# Tuning a nanobody against 5-formyltetrahydrofolate cyclo-ligase

The target is 5-formyltetrahydrofolate cyclo-ligase from Oscillospiraceae.

Target sequence: MSSRELTGQQKKALRTEMMHLRREMPFAVRAAADHAIADAVLASPEYAAAKQVFAYVSMPHEVGTRELLARMLADGKTVGLPVCEMQTHTMLFYRLDSMTELVSGAYRIPVPPVSPERLLHPAADTLMLVPMLAFDGDGYRLGAGGGYYDRYLAANRVQTIGICYAACRQAQLPHDEYDRTLTCCVTEQKREDFYGRSE

Starting nanobody, numbered sequentially along the chain: QVQLVESGGGLVQAEGSLRLSCLVSGDTFSNYNMGWYRQAPGKQREFVARINYFGSTDYADSVRGRFTISKDNSKKTLYLQMGSLQPEDTAVYYCRLNANYIYWGQGTQVTVSS

Predicted complex (target, then binder):
């Protein structure tokens, strides 16, 4: 079994563990955490500097974003949501003008209306909110396994804030040369900046 | 493709000063968290100083008050101003960058004689 196959198996096992942990969180605890994370994102200097925010519509296992999205739209930010191409593992971001515009996309994932006029490109004033199932102190993250954010970050320079529950922090995540790092994250407990570790 | 090139090391007498530079070459310089690390002979590499995207700094206790980290975004350069140098500061100093990928420089030797 190759080193890459072993890393993939470790990531798969950890995703299962993180999904279980999230299922066991009481609803009230998750709701409070989601609200606290939204407050922390909105209070961040990255958000204050951004005119454009690339976010996501949360799946049930992710940190909830519907409150956060509504608040960013109310603040007048340009909000982009990802539409993924499964065959190529690529993401493009499309403008959301209102929460009522969300329609059913692939695999019942809510998406904004897709049209060339709504296509957004990353810019110096773009902030990307990155969902994480887990993360470590070096800034590596565990995502859903499609590699969409790692591919995007390899091709685009954009300011990021990772979003995760505090309980999902790990001592060290498995990674390879294709995994990208984030520069900071927010949990319901604190903000953390990532510089990498000694050694 | 990002590369880090450290410079400014050398031999200096105790209580002297040096200024290290780390030039970041490649694509655009922005949104980077950076730091200085060092490795003395026979020891593990250790944290010295770090600076985040917004300019917030932190230092190892052994250098706090003697070393100052700074950056110049227009020159794509990270600096470490080292004062009151002691023989214990002798090490190879490395620049490290988190720009959505972890990069290291080649290192620059600092030698402090008594």
């Amino acid at each position: 079994m190759s080193s890459r196959e072993l890393t993939g198996q470790q990531k798969k096992a950890l995703r299962t563990e993180m999904m279980h942990l999230r299922r066991e969180m009481p609803f009230a605890v998750r709701a409070a955490a989601d609200h606290a994370i939204a407050d922390a994102v909105l209070a961040s200097p990255e958000y204050a500097a951004a005119k454009q925010v690339f976010a996501y519509v949360s799946m049930p296992h992710e940190v909830g974003t519907r409150e956060l999205l509504a608040r960013m739209l109310a603040d007048g930010k340009t909000v982009g949501l990802p539409v993924c191409e499964m065959q190529t593992h690529t993401m493009l971001f499309y403008r959301l003008d209102s929460m009522t515009e969300l329609v059913s996309g692939a695999y019942r994932i809510p998406v904004p209306p897709v049209s060339p006029e709504r296509l957004l490109h990353p810019a110096a004033d773009t902030l990307m909110l990155v969902p994480m199932l887990a993360f470590d102190g070096d800034g590596y993250r565990l995502g859903a396994g499609g590699g969409y954010y790692d591919r995007y970050l390899a091709a685009n320079r954009v300011q990021t804030i990772g979003i995760c529950y505090a309980a999902c922090r790990q001592a060290q995540l498995p990674h390879d040369e294709y995994d990208r790092t984030l520069t900071c994250c927010v949990t319901e407990q604190k903000r953390e900046d990532f510089y990498g570790r000694s050694e | 493709q990002v590369q880090l090139v450290e410079s400014g090391g050398g031999l200096v007498q105790a209580e002297g000063s040096l200024r290290l530079s780390c030039l970041v070459s490649g694509d655009t310089f922005s949104n980077y968290n950076m730091g200085w690390y060092r490795q003395a002979p026979g020891k593990q590499r250790e944290f010295v100083a770090r600076i985040n995207y917004f300019g917030s700094t932190d230092y190892a206790d052994s250098v706090r008050g003697r070393f100052t980290i700074s950056k110049d975004n227009s020159k794509k350069t990270l600096y470490l101003q080292m004062g009151s140098l002691q023989p214990e500061d002798t090490a190879v100093y490395y620049c490290r960058l988190n720009a959505n990928y972890i990069y290291w420089g080649q290192g620059t030797q600092v030698t402090v004689s008594s």

All structures and binding outcomes here are computed predictions, not laboratory measurements.

## 1. Asn33Lys + Ser56Gly

Does Asn33Lys + Ser56Gly undermine what the starting nanobody already does well? Yes, predicted binding is far worse, and the starting design stays.

In the binder's CDR1 loop, Asn33 hydrogen-bonds to the target backbone at Thr183 and Phe194 and rests against Tyr195, which Ser56 in CDR2 only grazes. The variant has no reliable placement on the target. A long, charged lysine probably cannot replace the short amide, though the two substitutions are not tested separately.

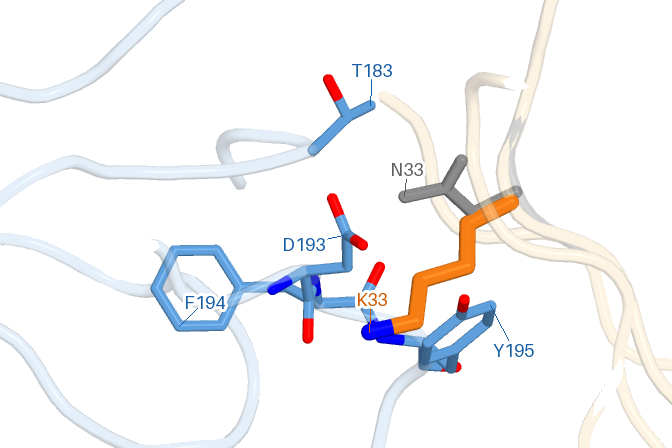
Asn33Lys, overlaid on the earlier pose, with the old side chain gray, the new one orange and target Thr183, Asp193, Phe194 and Tyr195 blue. Here and below, any dashes link polar atoms that lie close in one sampled model; the text counts only contacts that most of the models share.

## 2. Phe54Tyr + Ile102Leu

Would you rate Phe54Tyr + Ile102Leu as positive, negative or null for affinity? Strongly positive, by prediction, and both substitutions are carried forward.

In CDR2, Tyr54 keeps phenylalanine's packing against target Pro45 and Glu46 and adds a hydrogen bond to the Glu46 backbone. In CDR3, Ile102 lies against target Thr181, whereas Leu102 also reaches Asp138, Tyr140 and Gly196. Leucine branches farther from the backbone, which may fit this surface better. Either substitution, or both, could account for the gain.

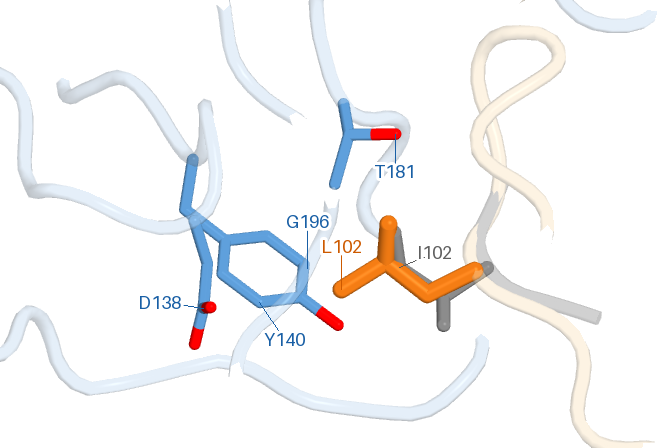
Ile102Leu beside target Asp138, Tyr140, Thr181 and Gly196.

## 3. Asp27Ser + Asn98His

What happens to binding in the Asp27Ser + Asn98His variant? It is predicted to fall sharply, so neither substitution is kept.

Asp27 in CDR1 forms a salt bridge with target Arg157. Asn98 in CDR3 hydrogen-bonds to target Thr181 and the backbone of Leu182 and Phe194. Serine lacks the charge, and histidine replaces a compact amide with a ring. Either could explain why no convincing complex emerges.

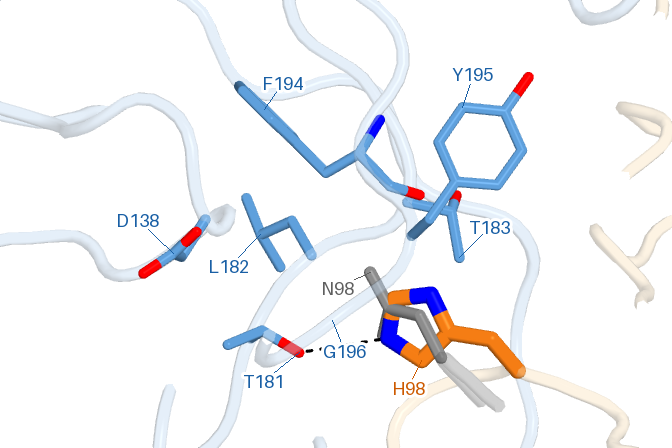
Asn98His amid target Thr181 to Thr183 and Phe194 to Gly196.

## 4. Ile51Leu + Tyr54Asn

Does the Ile51Leu + Tyr54Asn variant bind less or more avidly than the best design so far? Far less avidly, the prediction says, and it is set aside.

Binder Ile51 only brushes target Tyr195, while binder Tyr54 lies against target Pro45 and Glu46. With both replaced, the binding position becomes uncertain. Losing the aromatic ring is a plausible cause, but leucine might also disturb how CDR2 is supported.

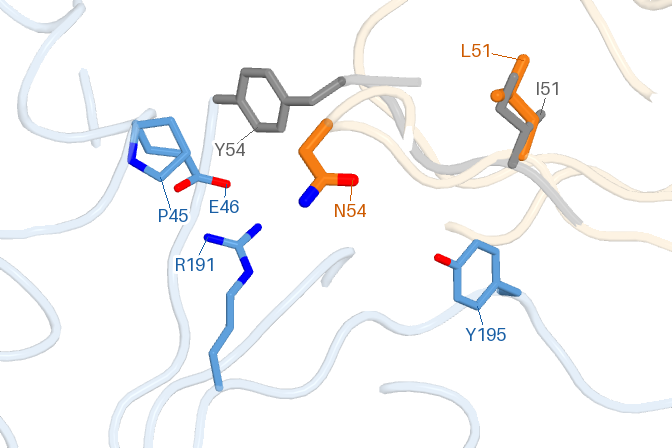
Ile51Leu + Tyr54Asn, overlaid on the earlier pose, with target Pro45, Glu46, Arg191 and Tyr195.

## 5. Tyr101His

Does Tyr101His undermine the best design so far? No, it builds on it: predicted binding improves, and histidine is adopted.

In CDR3, Tyr101 leans on target Glu177 and Arg180 and hydrogen-bonds to the Glu177 backbone. His101 keeps only the bond from its own backbone to target Thr181. Elsewhere, binder Phe29 gains packing against target Val158 and Gln159, while binder Arg45 leaves target Ser198. The local contacts do not explain the improvement, though the new Phe29 packing may contribute.

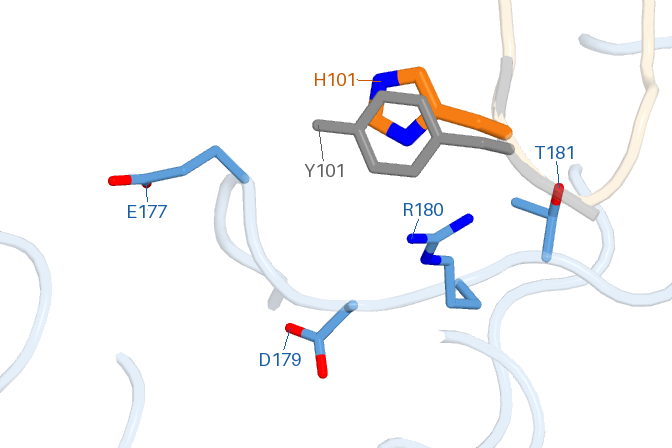
Tyr101His near target Glu177, Asp179, Arg180 and Thr181.

## 6. Asn100Gln + His101Arg

Is Asn100Gln + His101Arg positive, negative or null for affinity? Positive, as modelled, and both substitutions join the design.

Both CDR3 positions retain their backbone hydrogen bonding to target Thr181. Gln100 gives up asparagine's additional bond to that residue's backbone and, being longer, reaches the backbone of target Val158. Arg101 restores the bond to the target's Glu177 backbone and the packing against Arg180, despite bringing positive charges close together. Added reach may outweigh that repulsion, but neither substitution can be credited alone.

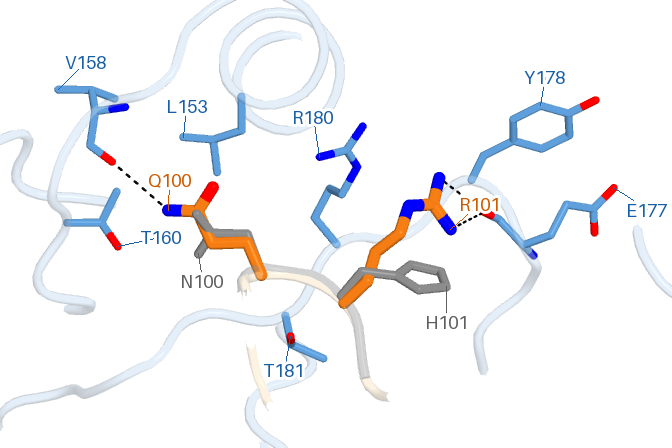
Asn100Gln + His101Arg with target Val158, Glu177, Arg180 and Thr181.

## 7. Leu102Tyr

What happens to binding with Leu102Tyr? It is expected to go down, so leucine stays.

Binder Tyr102 hydrogen-bonds to the target backbone at Asp138 and Gly196 and touches Tyr195, but loses leucine's contact with target Tyr140. Farther away, binder Gln100 gains contacts while the backbone of binder Thr28 loses its bond to target Arg157. The larger ring seems to force adjustments that cost more than its new bonds repay.

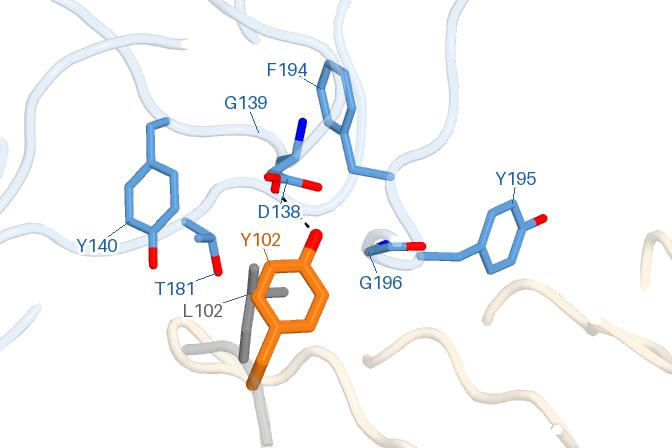
Leu102Tyr among target Asp138, Tyr140, Thr181, Tyr195 and Gly196.

## 8. Leu102Ala

Can you tell whether Leu102Ala binds less or more avidly than the best design so far? It is predicted to bind far less avidly and is discarded.

Alanine's methyl group makes no lasting contact where leucine spans target Asp138, Tyr140, Thr181 and Gly196. The binder shifts, and its losses include the bond from framework Tyr37 to the backbone of target Gly196. Together with the tyrosine result, this suggests that the site suits a medium-sized hydrophobic side chain.

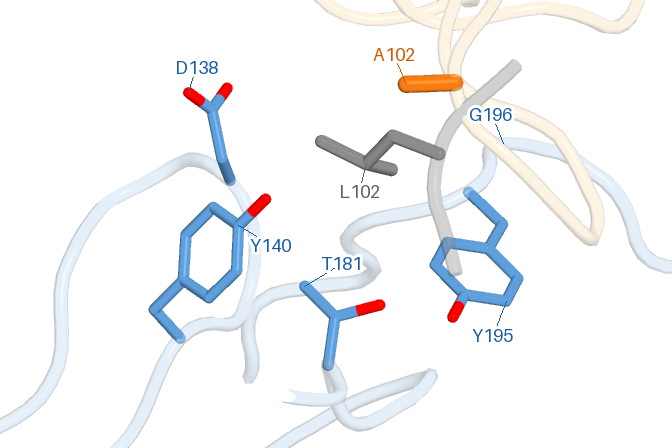
Leu102Ala facing target Asp138, Tyr140, Thr181, Tyr195 and Gly196.

## 9. Asn98Met

Does Asn98Met undermine what the binder already does well? Yes, computed binding suffers badly, and asparagine is retained.

Binder Met98 fits against target Thr181, Phe194, Tyr195 and Gly196 but makes none of asparagine's hydrogen bonds. Binder Asn31 and Asn52 gain contacts, yet the bond from binder Tyr37 to target Gly196 disappears again. Backbone groups covered by an interface generally need polar partners, so nonpolar packing is probably a poor exchange here.

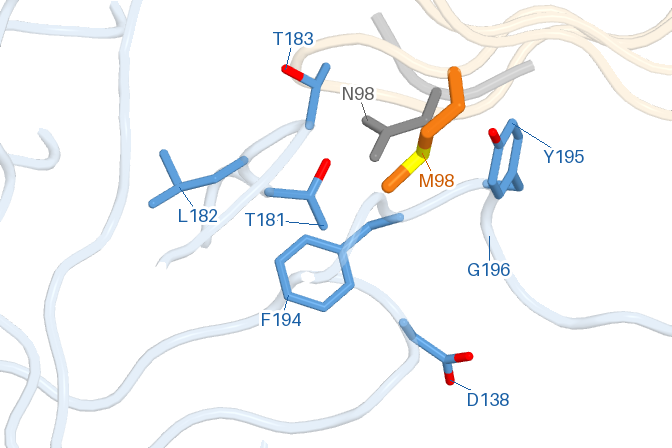
Asn98Met alongside target Thr181 to Thr183 and Phe194 to Gly196.

## 10. Tyr53Arg + Asn98Tyr

How would you rate Tyr53Arg + Asn98Tyr for affinity: positive, negative or null? Strongly negative, by prediction, so the pair is dropped.

Tyr53 in CDR2 both packs against and hydrogen-bonds to target Glu46 and Gln159. Arginine might seem a natural partner for glutamate, but the variant finds no dependable binding position. The bulky ring replacing binder Asn98 could be enough to disrupt it, leaving arginine's own effect unknown.

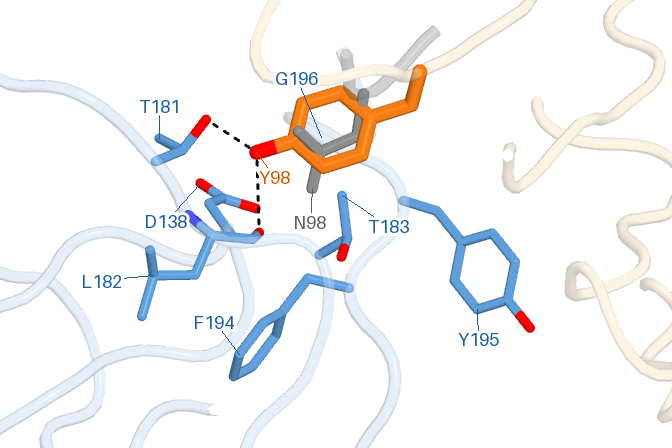
Asn98Tyr with target Thr181 to Thr183 and Phe194 to Gly196.

## 11. Ile51Trp

What does Ile51Trp do to binding? Predicted binding drops steeply, and isoleucine remains.

Binder Ile51 has only a glancing contact with target Tyr195, so the interface contacts do not explain why the variant cannot be placed reliably. This position usually faces into a nanobody's fold, where tryptophan could crowd its neighbours and distort CDR2.

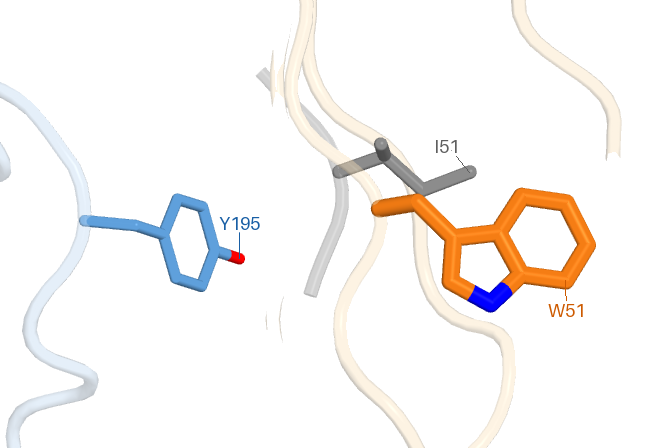
Ile51Trp near target Tyr195.

## 12. Tyr54Arg + Asn98Tyr

Would you expect Tyr54Arg + Asn98Tyr to bind less or more avidly than the best design so far? Far less avidly, as modelled, and neither substitution is adopted.

The binder gives up both the ring lying on target Pro45 and Glu46 and the amide bonding to target Thr181, Leu182 and Phe194. No well-defined complex results. Asn98Tyr is again a suspect, but it is never tested alone.

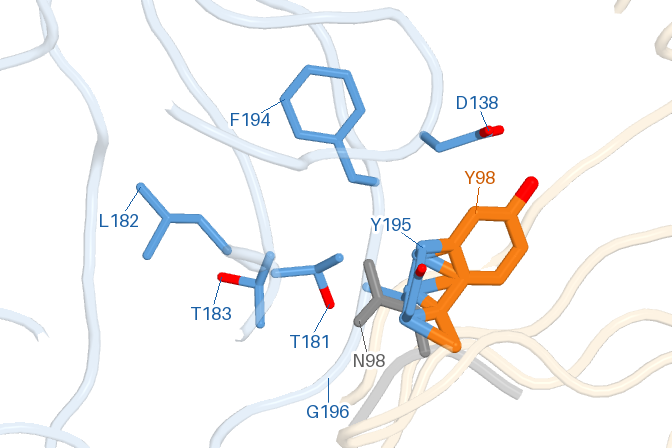
Asn98Tyr beside target Asp138, Thr181, Leu182, Phe194 and Tyr195.

## 13. Arg50Tyr

Does Arg50Tyr undermine the existing interface? Yes, predicted binding is far weaker, so arginine stays.

Arg50 in CDR2 rests against target Tyr195. Tyrosine keeps that contact and adds packing and a hydrogen bond with target Asp193, while binder Arg96 gains a salt bridge to target Asp138. However, binder Asn33 loses its packing on target Tyr195, and binder Tyr37 leaves target Gly196 and Arg197 to bond with the Tyr195 backbone. The new contacts apparently fail to make up for the arrangement they displace.

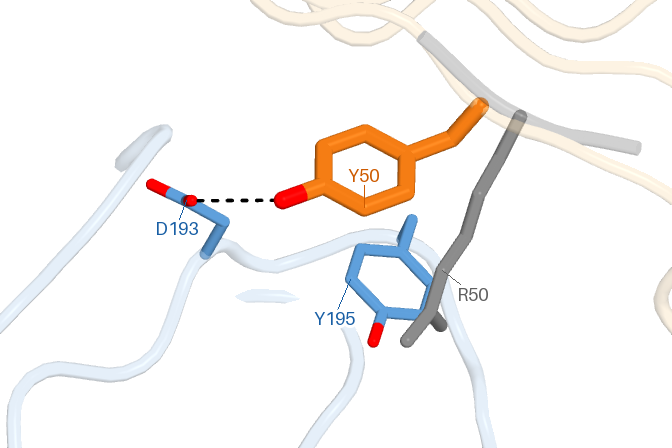
Arg50Tyr next to target Asp193 and Tyr195.

## 14. Asn31Gly + Tyr53Gly

Is Asn31Gly + Tyr53Gly positive, negative or null for affinity? The prediction is strongly negative, and the design is left unchanged.

Binder Asn31 and Tyr53 both hydrogen-bond to target Gln159, and the tyrosine also engages target Glu46. Glycines remove these side chains and may loosen CDR1 and CDR2. Either effect could explain why the variant has no trustworthy docked position.

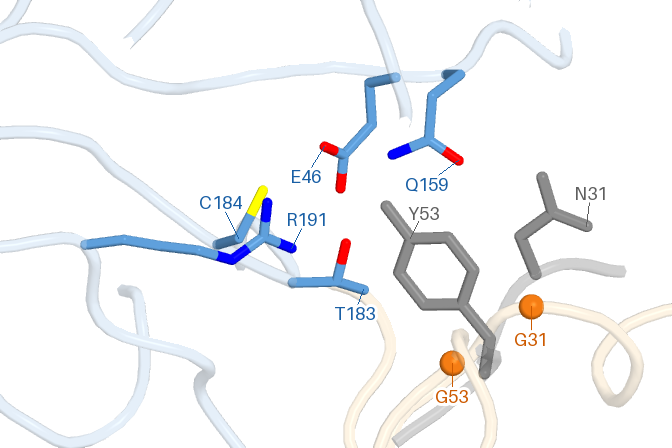
Asn31Gly + Tyr53Gly with target Glu46, Gln159, Thr183, Cys184 and Arg191.

## 15. Arg96Ser

What happens to binding in the Arg96Ser variant? It is predicted to go down, and arginine is kept.

Arg96 in CDR3 lies against target Gly196 and hydrogen-bonds to the Arg197 backbone. Serine bonds to the backbone of target Tyr195 instead, and binder Asn52 and Asn98 gain some packing. Arginine's longer reach along this target loop seems to be worth more.

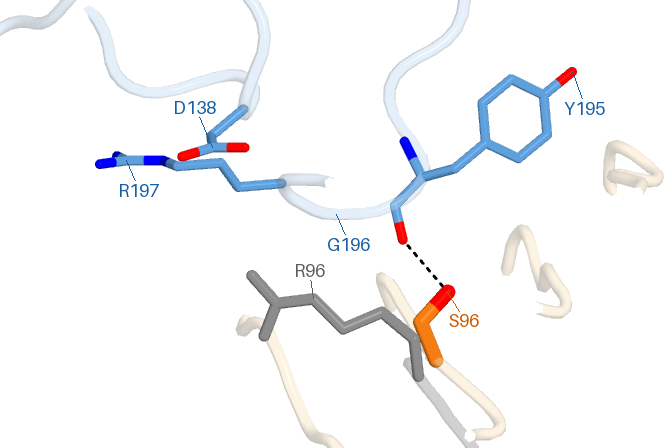
Arg96Ser near target Asp138, Tyr195, Gly196 and Arg197.

## The resulting design and what the target favors

The best design overall is variant 6, which differs from the start by Phe54Tyr + Asn100Gln + Tyr101Arg + Ile102Leu. Its interface is modelled with confidence, and its predicted binding is far better than the starting nanobody's.

Final sequence: QVQLVESGGGLVQAEGSLRLSCLVSGDTFSNYNMGWYRQAPGKQREFVARINYYGSTDYADSVRGRFTISKDNSKKTLYLQMGSLQPEDTAVYYCRLNAQRLYWGQGTQVTVSS

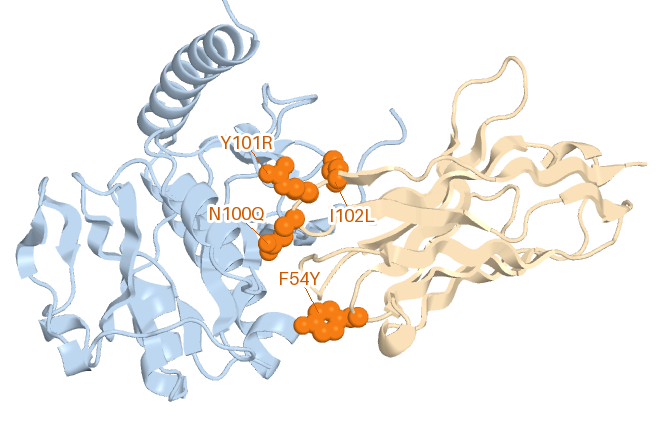
The final complex, with the target pale blue, the binder pale orange and the side chains that differ from the start as orange spheres.

The predictions favor a binder that hydrogen-bonds to the target backbone along Thr181 to Thr183 and Phe194 to Arg197. Compact amides at binder positions 33 and 98 appear suited to this, supported by Tyr37 and a long arginine at 96. Binder Arg50 and Asn52 add packing against target Tyr195.

Around that core, the favored binder has leucine at 102, against target Asp138, Tyr140, Thr181 and Gly196, and tyrosines at 53 and 54, facing target Pro45, Glu46 and Gln159. It keeps Asp27 opposite target Arg157. Binder positions 100 and 101, which hold target Thr181 through their backbone, accept change and do well with glutamine and arginine together.

The predictions argue against a tiny or aromatic side chain at binder position 102, methionine at 98, tyrosine at 50, tryptophan at 51 and serine at 96. Paired substitutions also cast doubt on rings at 98, lysine at 33 and removing the rings at 53 or 54. Above all, they favor preserving the existing bonds to the target backbone over adding contacts that displace them.